User: What surface does this nanobody cover on its target, an HMA domain-containing protein from Cellulomonadaceae?

Target: MFRSVAGGTPGGRSQGRVVGEPRSARPYAHPVPSYRVRVVPGVLHRGVDPAAVLPAAIEAAGERTTVEAGTVEVVRGEPRITVRYEALDDQTASDVGRAVVARVGELVVVETSRVTRRSGARWYPMR

Starting nanobody: DVQLVESGGGLVQPGGSLRLSCAASESISRFPLMAWYRQGPGEQRELVAVIILATIIEYADSVKGRFTISRDNAKNMVYLLMSNLRPEDTAVYYCNRGSRGPWGQGTQVTVSS

In silico complex, binder last:
């Protein structure tokens, strides 16, 4: 199996740490929330190289924030682009998601898109 | 409408190889996904191999290491090279740009024991 994944940053998910001994709590870095934008690409615009689409999506998010991963997969017979990224709040995450969707839309017809926020092992719609 | 015509099937001994071809009536570079599916006797159609956005390739676990999907945009063709064939690979093979119709007639692959 071969899959293109840009970055593997483990930010925002830190579990299973070993605690040494009891003492006053150390300051902890607060994990930055993790978000993802998912886009279903349709027909490519004339002259577009299909190999350019995932890199463009990753770059659009990366211009604004830390990108944790970018992937493409097939789900129920449809292609799906996922870019996972960090943002401090839902408004910023929505702005990043819109930028990704806009950039992808320059290359393909965007059929659907959605931004979700991670909480634990689950992903929730915003609003 | 895009027409997709599968060919290259046939009767082959276990351990043998076949190369399936999928000829498209329109440019396949416009489609984000091209895939091979198969349907064995009494079974549901299943995804075998997919190429997504011309760069990302996935295979069903049952065919990994034995099958290779490729595309030739200049010839408007998608291929499935099948190696080390087994009786359980016996099926009608279809190419498609998703799991949605329309489906072509497919090409029969029969691996005799």
């Amino acid at each position: 199996m071969f899959r293109s994944v840009a970055g593997g940053t483990p930010g925002g998910r830190s579990q299973g740490r070993v605690v040494g001994e009891p003492r006053s709590a150390r300051p902890y870095a607060h994990p930055v929330p993790s978000y993802r934008v998912r886009v279903v690409p349709g027909v490519l615009h004339r002259g577009v190289d299909p190999a350019a689409v995932l890199p463009a999506a990753i770059e659009a998010a990366g211009e604004r924030t830390t990108v944790e991963a970018g992937t493409v997969e097939v789900v129920r017979g449809e292609p799906r682009i996922t870019v996972r990224y960090e943002a401090l709040d839902d408004q910023t995450a929505s702005d990043v998601g819109r930028a990704v969707v806009a950039r992808v839309g320059e290359l393909v017809v965007v059929e659907t898109s959605r931004v979700t926020r991670r909480s634990g092992a689950r992903w929730y719609p915003m609003r | 409408d895009v027409q997709l015509v599968e060919s290259g099937g046939g009767l082959v001994q276990p351990g043998g190889s076949l190369r399936l071809s999928c000829a498209a009536s329109e440019s396949i570079s416009r489609f984000p996904l091209m895939a091979w599916y198969r349907q064995g006797p009494g079974e549901q159609r299943e995804l075998v191999a997919v190429i997504i956005l011309a760069t990302i390739i996935e295979y069903a676990d049952s065919v990994k290491g034995r099958f290779t999907i490729s595309r030739d945009n200049a010839k408007n063709m998608v291929y499935l090279l099948m190696s080390n064939l087994r009786p359980e690979d016996t099926a009608v093979y279809y190419c498609n740009r998703g799991s949605r119709g329309p489906w072509g007639q497919g090409t029969q692959v029969t691996v005799s024991s």

Model: A largely hydrophobic patch of target strands around Pro41, Val72, Val74 and Pro79, bordered by a loop carrying Leu44 and a helix carrying Pro50 and Val53. Numbering runs sequentially along each chain, not by an antibody scheme. All structures and binding outcomes here are computed predictions, not measurements.

User: Each mutation goes into the nanobody's best design so far, the baseline. What's the verdict on lysine in place of Ile52?

Model: Unfavourable, with much weaker predicted binding. Ile52, in CDR2, rests on the target's Val72, Glu73 and Val74, while the lysine design finds no reliable placement. A charge probably suits those valines poorly.

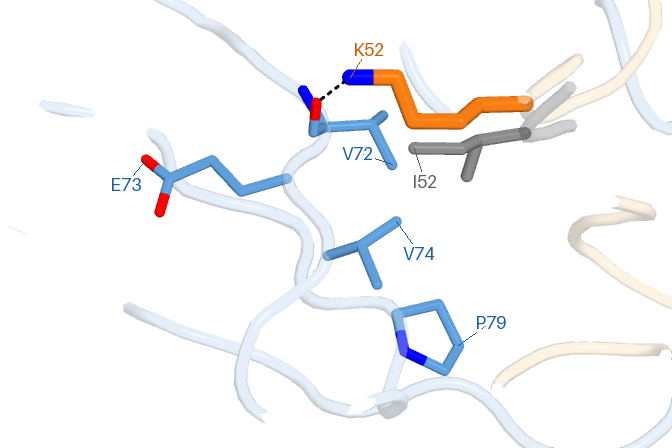
Lysine in place of Ile52 near target Val72, Glu73 and Val74, with the old side chain gray, the new orange and target residues blue. The close-ups each come from a single predicted structure, whose polar contacts are dashed; the description keeps to bonds found in a majority of the models.

User: Does alanine in place of Val50 give tighter binding than the baseline?

Model: Yes, it's predicted to be tighter, and becomes the baseline. This CDR2 position now only grazes target Val74, but framework Leu47 gains contact with that valine, and CDR3's Ser99 with target Gly77. The smaller side chain may let its neighbours settle closer.

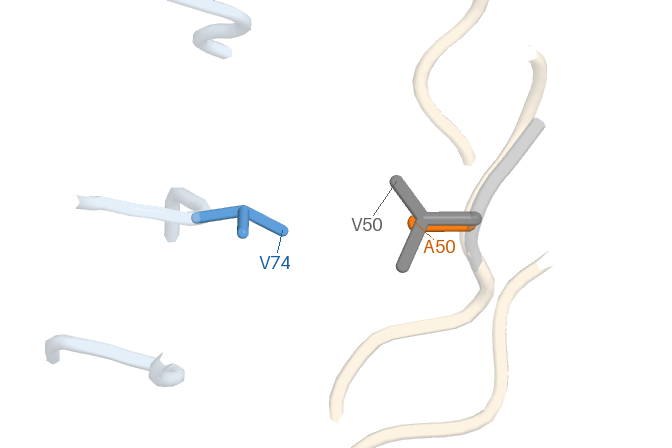
Alanine in place of Val50, beside target Val74.

User: Consider phenylalanine in place of Arg30 and tryptophan in place of Pro32. Do they raise, lower or preserve binding?

Model: They sharply lower predicted binding. In CDR1, Arg30 hydrogen-bonds to target Leu44's backbone, and Pro32 nestles against target Pro41, Gly42, Leu44 and Pro79. No dependable complex emerges with the aromatics. Crowding is plausible, but either mutation could be responsible.

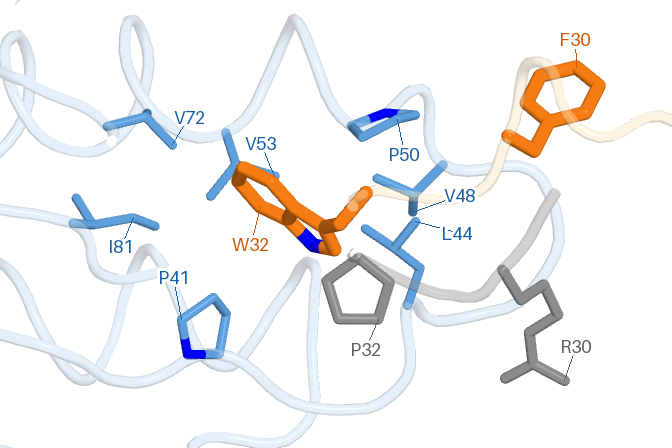
Phenylalanine in place of Arg30 and tryptophan in place of Pro32, with target Pro41, Leu44 and Val53.

User: What's the verdict on proline in place of Arg100?

Model: Neutral: predicted binding is about unchanged, so the baseline stays. CDR3's Arg100 forms a salt bridge with target Glu78, whereas proline makes no lasting contact. The bridge apparently adds little.

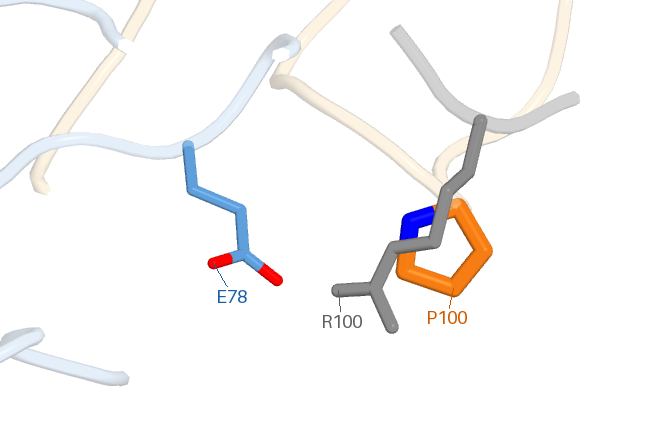
Proline in place of Arg100, near target Glu78.

User: Does the design with asparagine in place of Leu33 and methionine in place of Leu53 bind more tightly?

Model: No, far less tightly in the prediction, with no convincing docking. CDR1's Leu33 covers target Val74, Glu78 and Pro79; CDR2's Leu53 meets target Val53, Val72 and Ile81. Polar asparagine may suit its greasy surroundings badly, though methionine could share the blame.

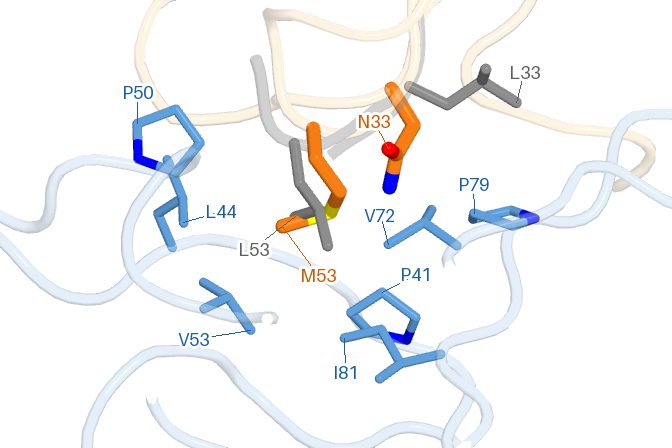
Asparagine in place of Leu33 and methionine in place of Leu53, with target Val53, Val72, Pro79 and Ile81.

User: Consider tyrosine in place of Leu33. What happens to binding?

Model: It's predicted to drop steeply. Tyrosine still reaches target Val74 and Pro79, but not Glu78. The nanobody's Pro32 also loses target Pro79, Leu47 loses target Val74, and Ser99 loses its backbone hydrogen bond to target Gly77. The rigid ring seems to push its neighbours away.

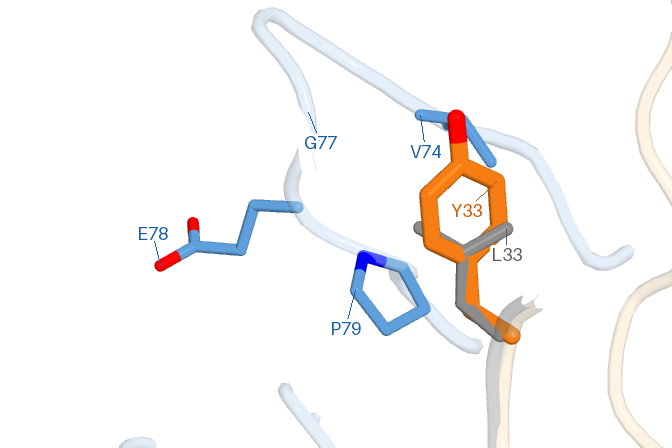
Tyrosine in place of Leu33, among target Val74, Gly77, Glu78 and Pro79.

User: And the verdict on tyrosine in place of Leu53?

Model: Strongly unfavourable for predicted binding. Tyrosine keeps target Val53, adds Pro41, Leu44, Pro50 and Val108, and hydrogen-bonds to Gly42's backbone. Yet it abandons target Val72 and Ile81, and the nanobody's Pro32 loses target Leu44. Leucine's fit evidently matters more than extra reach.

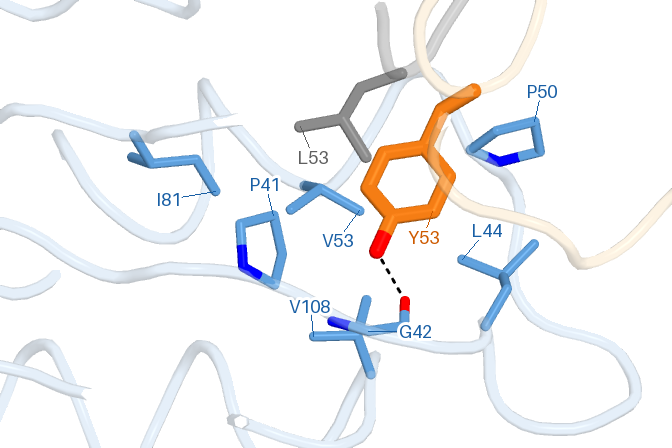
Tyrosine in place of Leu53, among target Pro41, Gly42, Leu44, Val53 and Ile81.

User: With leucine in place of Ala54 and lysine in place of Thr55, is binding tighter?

Model: No, it's expected to be weaker. Before and after, these CDR2 positions touch the target helix at Pro50 and Ala51 respectively, so the contacts don't explain the loss.

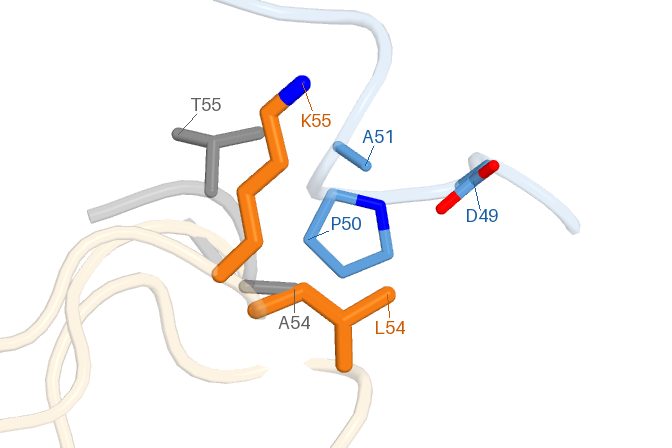
Leucine in place of Ala54 and lysine in place of Thr55, by target Asp49, Pro50 and Ala51.

User: Consider glycine in place of Leu33. Is binding raised, lowered or preserved?

Model: Lowered in the prediction, though less than with tyrosine. Glycine gives up leucine's contacts with target Val74, Glu78 and Pro79, presumably leaving a hydrophobic space unfilled.

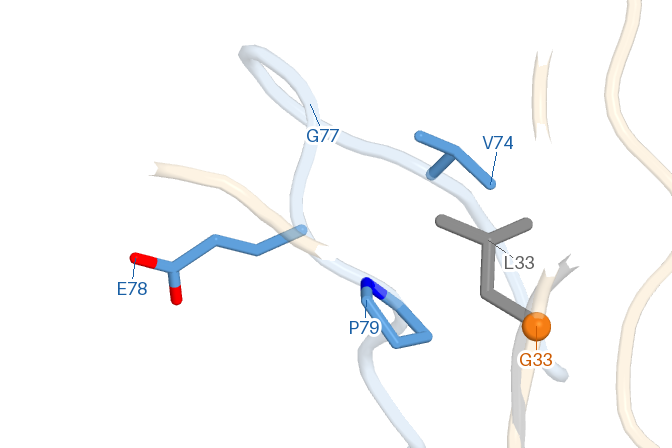
Glycine in place of Leu33, facing target Val74, Glu78 and Pro79.

User: What's the verdict on valine in place of Pro32 with methionine in place of Leu33?

Model: Favourable: predicted binding improves, and both join the baseline. Valine keeps target Pro41, Leu44 and Pro79, and methionine keeps Val74 and Pro79. Their contacts with target Gly42 and Glu78 go, as does Ile52's with target Glu73. These nonpolar side chains may simply fit better, but neither can be credited alone.

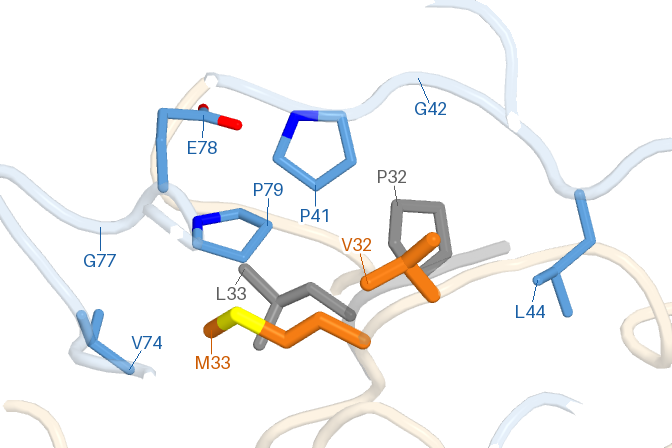
Valine in place of Pro32 and methionine in place of Leu33, against target Pro41, Leu44, Val74 and Pro79.

User: Does asparagine in place of both Val32 and Ile56 tighten binding?

Model: No, modelled binding is much weaker. Asn32 trades valine's packing for hydrogen bonds to the backbone of target Pro41 and Gly42. In CDR2, Asn56 makes the same trade at target Val72. Together, those bonds probably can't repay the lost hydrophobic contact.

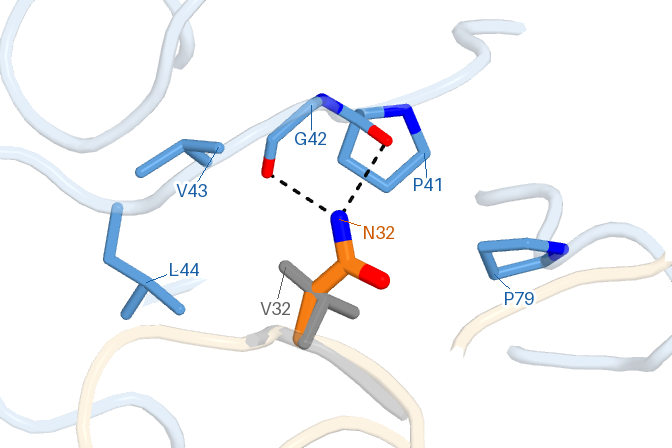
Asparagine in place of Val32, near target Pro41, Gly42, Leu44 and Pro79.

User: Consider serine in place of Ile52 and isoleucine in place of Ala54. How does binding respond?

Model: The prediction falls sharply, leaving no trustworthy arrangement. Ile52 had covered target Val72 and Val74, and Ala54 target Pro50. Losing the hydrophobe at 52 would echo the lysine result, though bulk at 54 may also hurt.

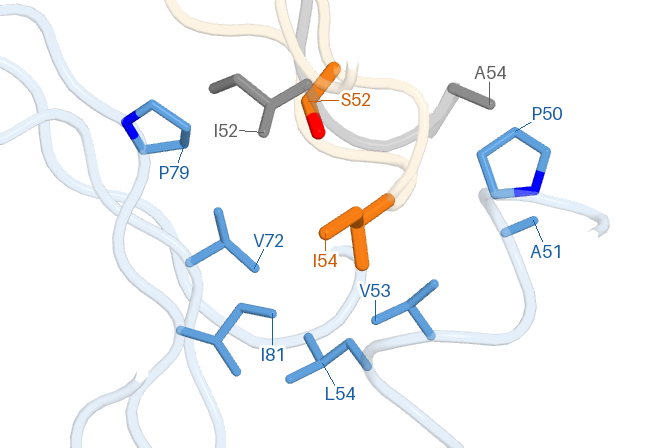
Serine in place of Ile52 and isoleucine in place of Ala54, overlaid on the baseline's pose near target Pro50, Val72 and Pro79.

User: What's the verdict on serine in place of Ala50 with lysine in place of Tyr59?

Model: Unfavourable, with weaker predicted binding. Serine, like alanine, just brushes target Val74, and neither residue at CDR2 position 59 holds the target. Nearby contacts shuffle, with the nanobody's Ile57 replacing Ile56 against target Val72, but no clear cause emerges.

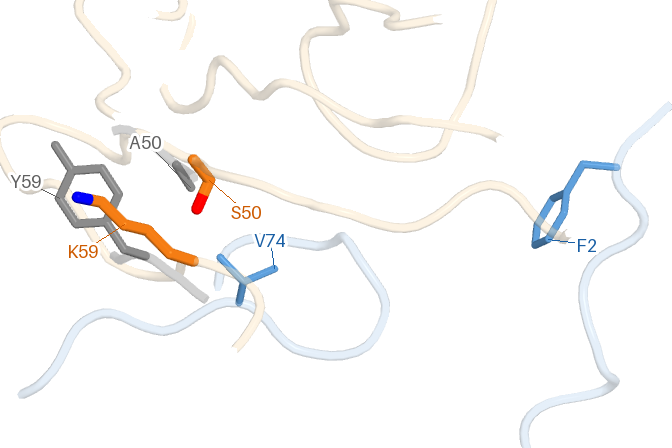
Serine in place of Ala50 and lysine in place of Tyr59, with target Phe2 and Val74.

User: Does the design with tyrosine in place of Arg30 and glycine in place of Ser99 bind more tightly?

Model: No, less tightly, as modelled. Tyrosine keeps the backbone-to-backbone bond with target Leu44 and escapes arginine's like-charge neighbour, target Arg46, but loses the side-chain bond to Leu44. Glycine loses serine's hydrogen bonds to target Arg76 and Gly77. Either loss could outweigh new contacts elsewhere, such as the nanobody's Arg100 pairing with target Glu111.

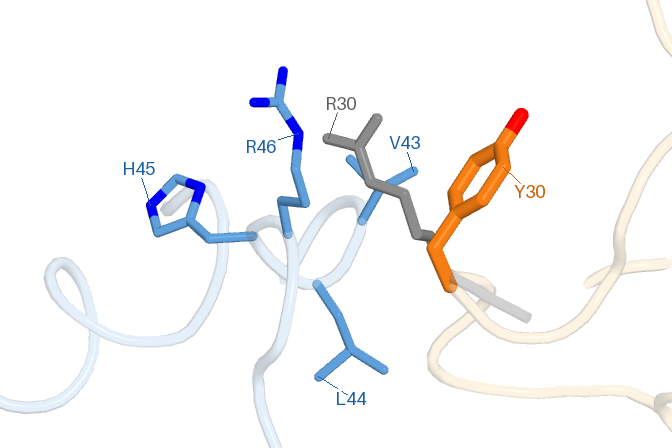
Tyrosine in place of Arg30, beside target Val43, Leu44, His45 and Arg46.

User: Consider glutamate in place of Ile52 and valine in place of Leu53. Where does binding go?

Model: Far down in the prediction, with no settled binding mode. Glutamate would put a charge where isoleucine covers target Val72 and Val74, near acidic Glu73. Valine may be too short for leucine's site among target Pro50, Val53, Val72 and Ile81. Their effects can't be separated.

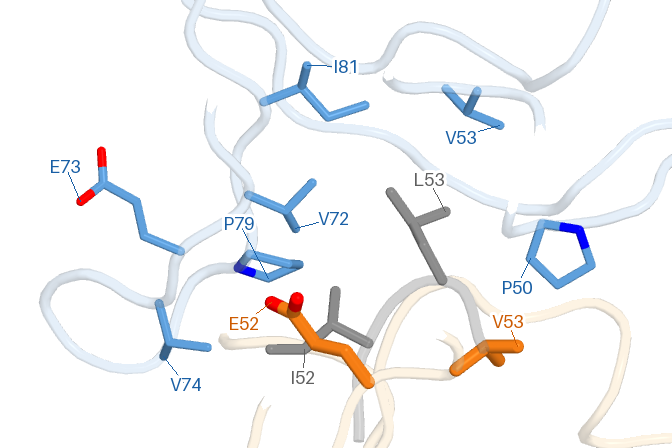
Glutamate in place of Ile52 and valine in place of Leu53, with target Val53, Val72, Glu73, Val74 and Ile81.

User: What's the verdict on tryptophan in place of Phe31 with phenylalanine in place of Ile56?

Model: Favourable: predicted binding improves, and both are kept. CDR1's Phe31 only skims target Val43, and tryptophan makes no persistent contact. Phe56 retains target Val72 and adds target Leu54. That broader hydrophobic cover is a plausible cause, though neither mutation appears alone.

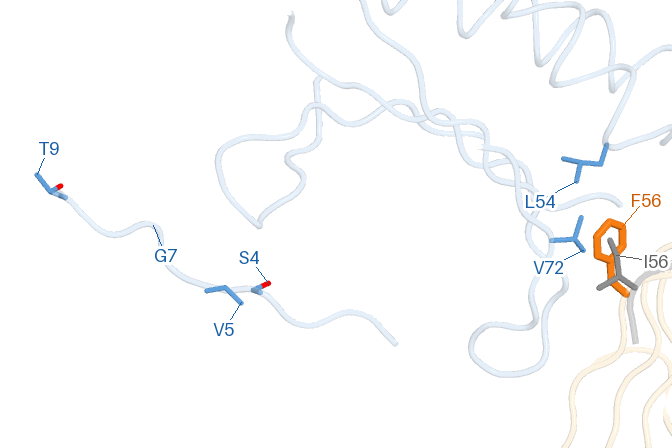
Phenylalanine in place of Ile56, with target Leu54 and Val72.

User: Which design is best overall?

Model: That last one, carrying Trp31, Val32, Met33, Ala50 and Phe56. Its interface is confidently modelled, and its predicted binding far exceeds the starting nanobody's.

Final nanobody: DVQLVESGGGLVQPGGSLRLSCAASESISRWVMMAWYRQGPGEQRELVAAIILATFIEYADSVKGRFTISRDNAKNMVYLLMSNLRPEDTAVYYCNRGSRGPWGQGTQVTVSS

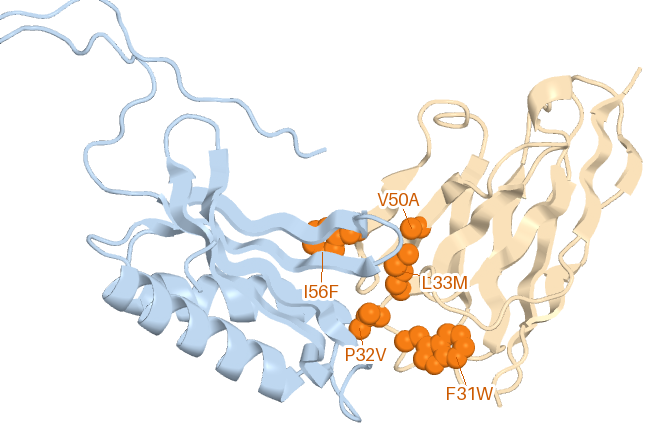
The final complex, with the target pale blue, the nanobody pale orange and the mutated side chains as orange spheres.

User: So what does this target want from a binder?

Model: The predictions favor well-fitted hydrophobic side chains. On the nanobody, that means valine at 32 against target Pro41, Leu44 and Pro79; methionine or leucine at 33 over target Val74 and Pro79; isoleucine at 52 across target Val72 and Val74; and leucine at 53 against target Val53, Val72 and Ile81. Alanine suits 50, with Leu47 reaching target Val74, and 56 accommodates phenylalanine against target Leu54 and Val72.

Around that core, the nanobody's Arg30, Glu58 and Ser99 hydrogen-bond to the target's backbone, while Arg100's salt bridge looks dispensable. The predictions argue against tyrosine at 33 or 53, glycine at 33 and charge at 52. Less certainly, since those mutations come in pairs, they discourage bulk at 54 and polar replacements at 32, 33 or 56, even ones that gain hydrogen bonds.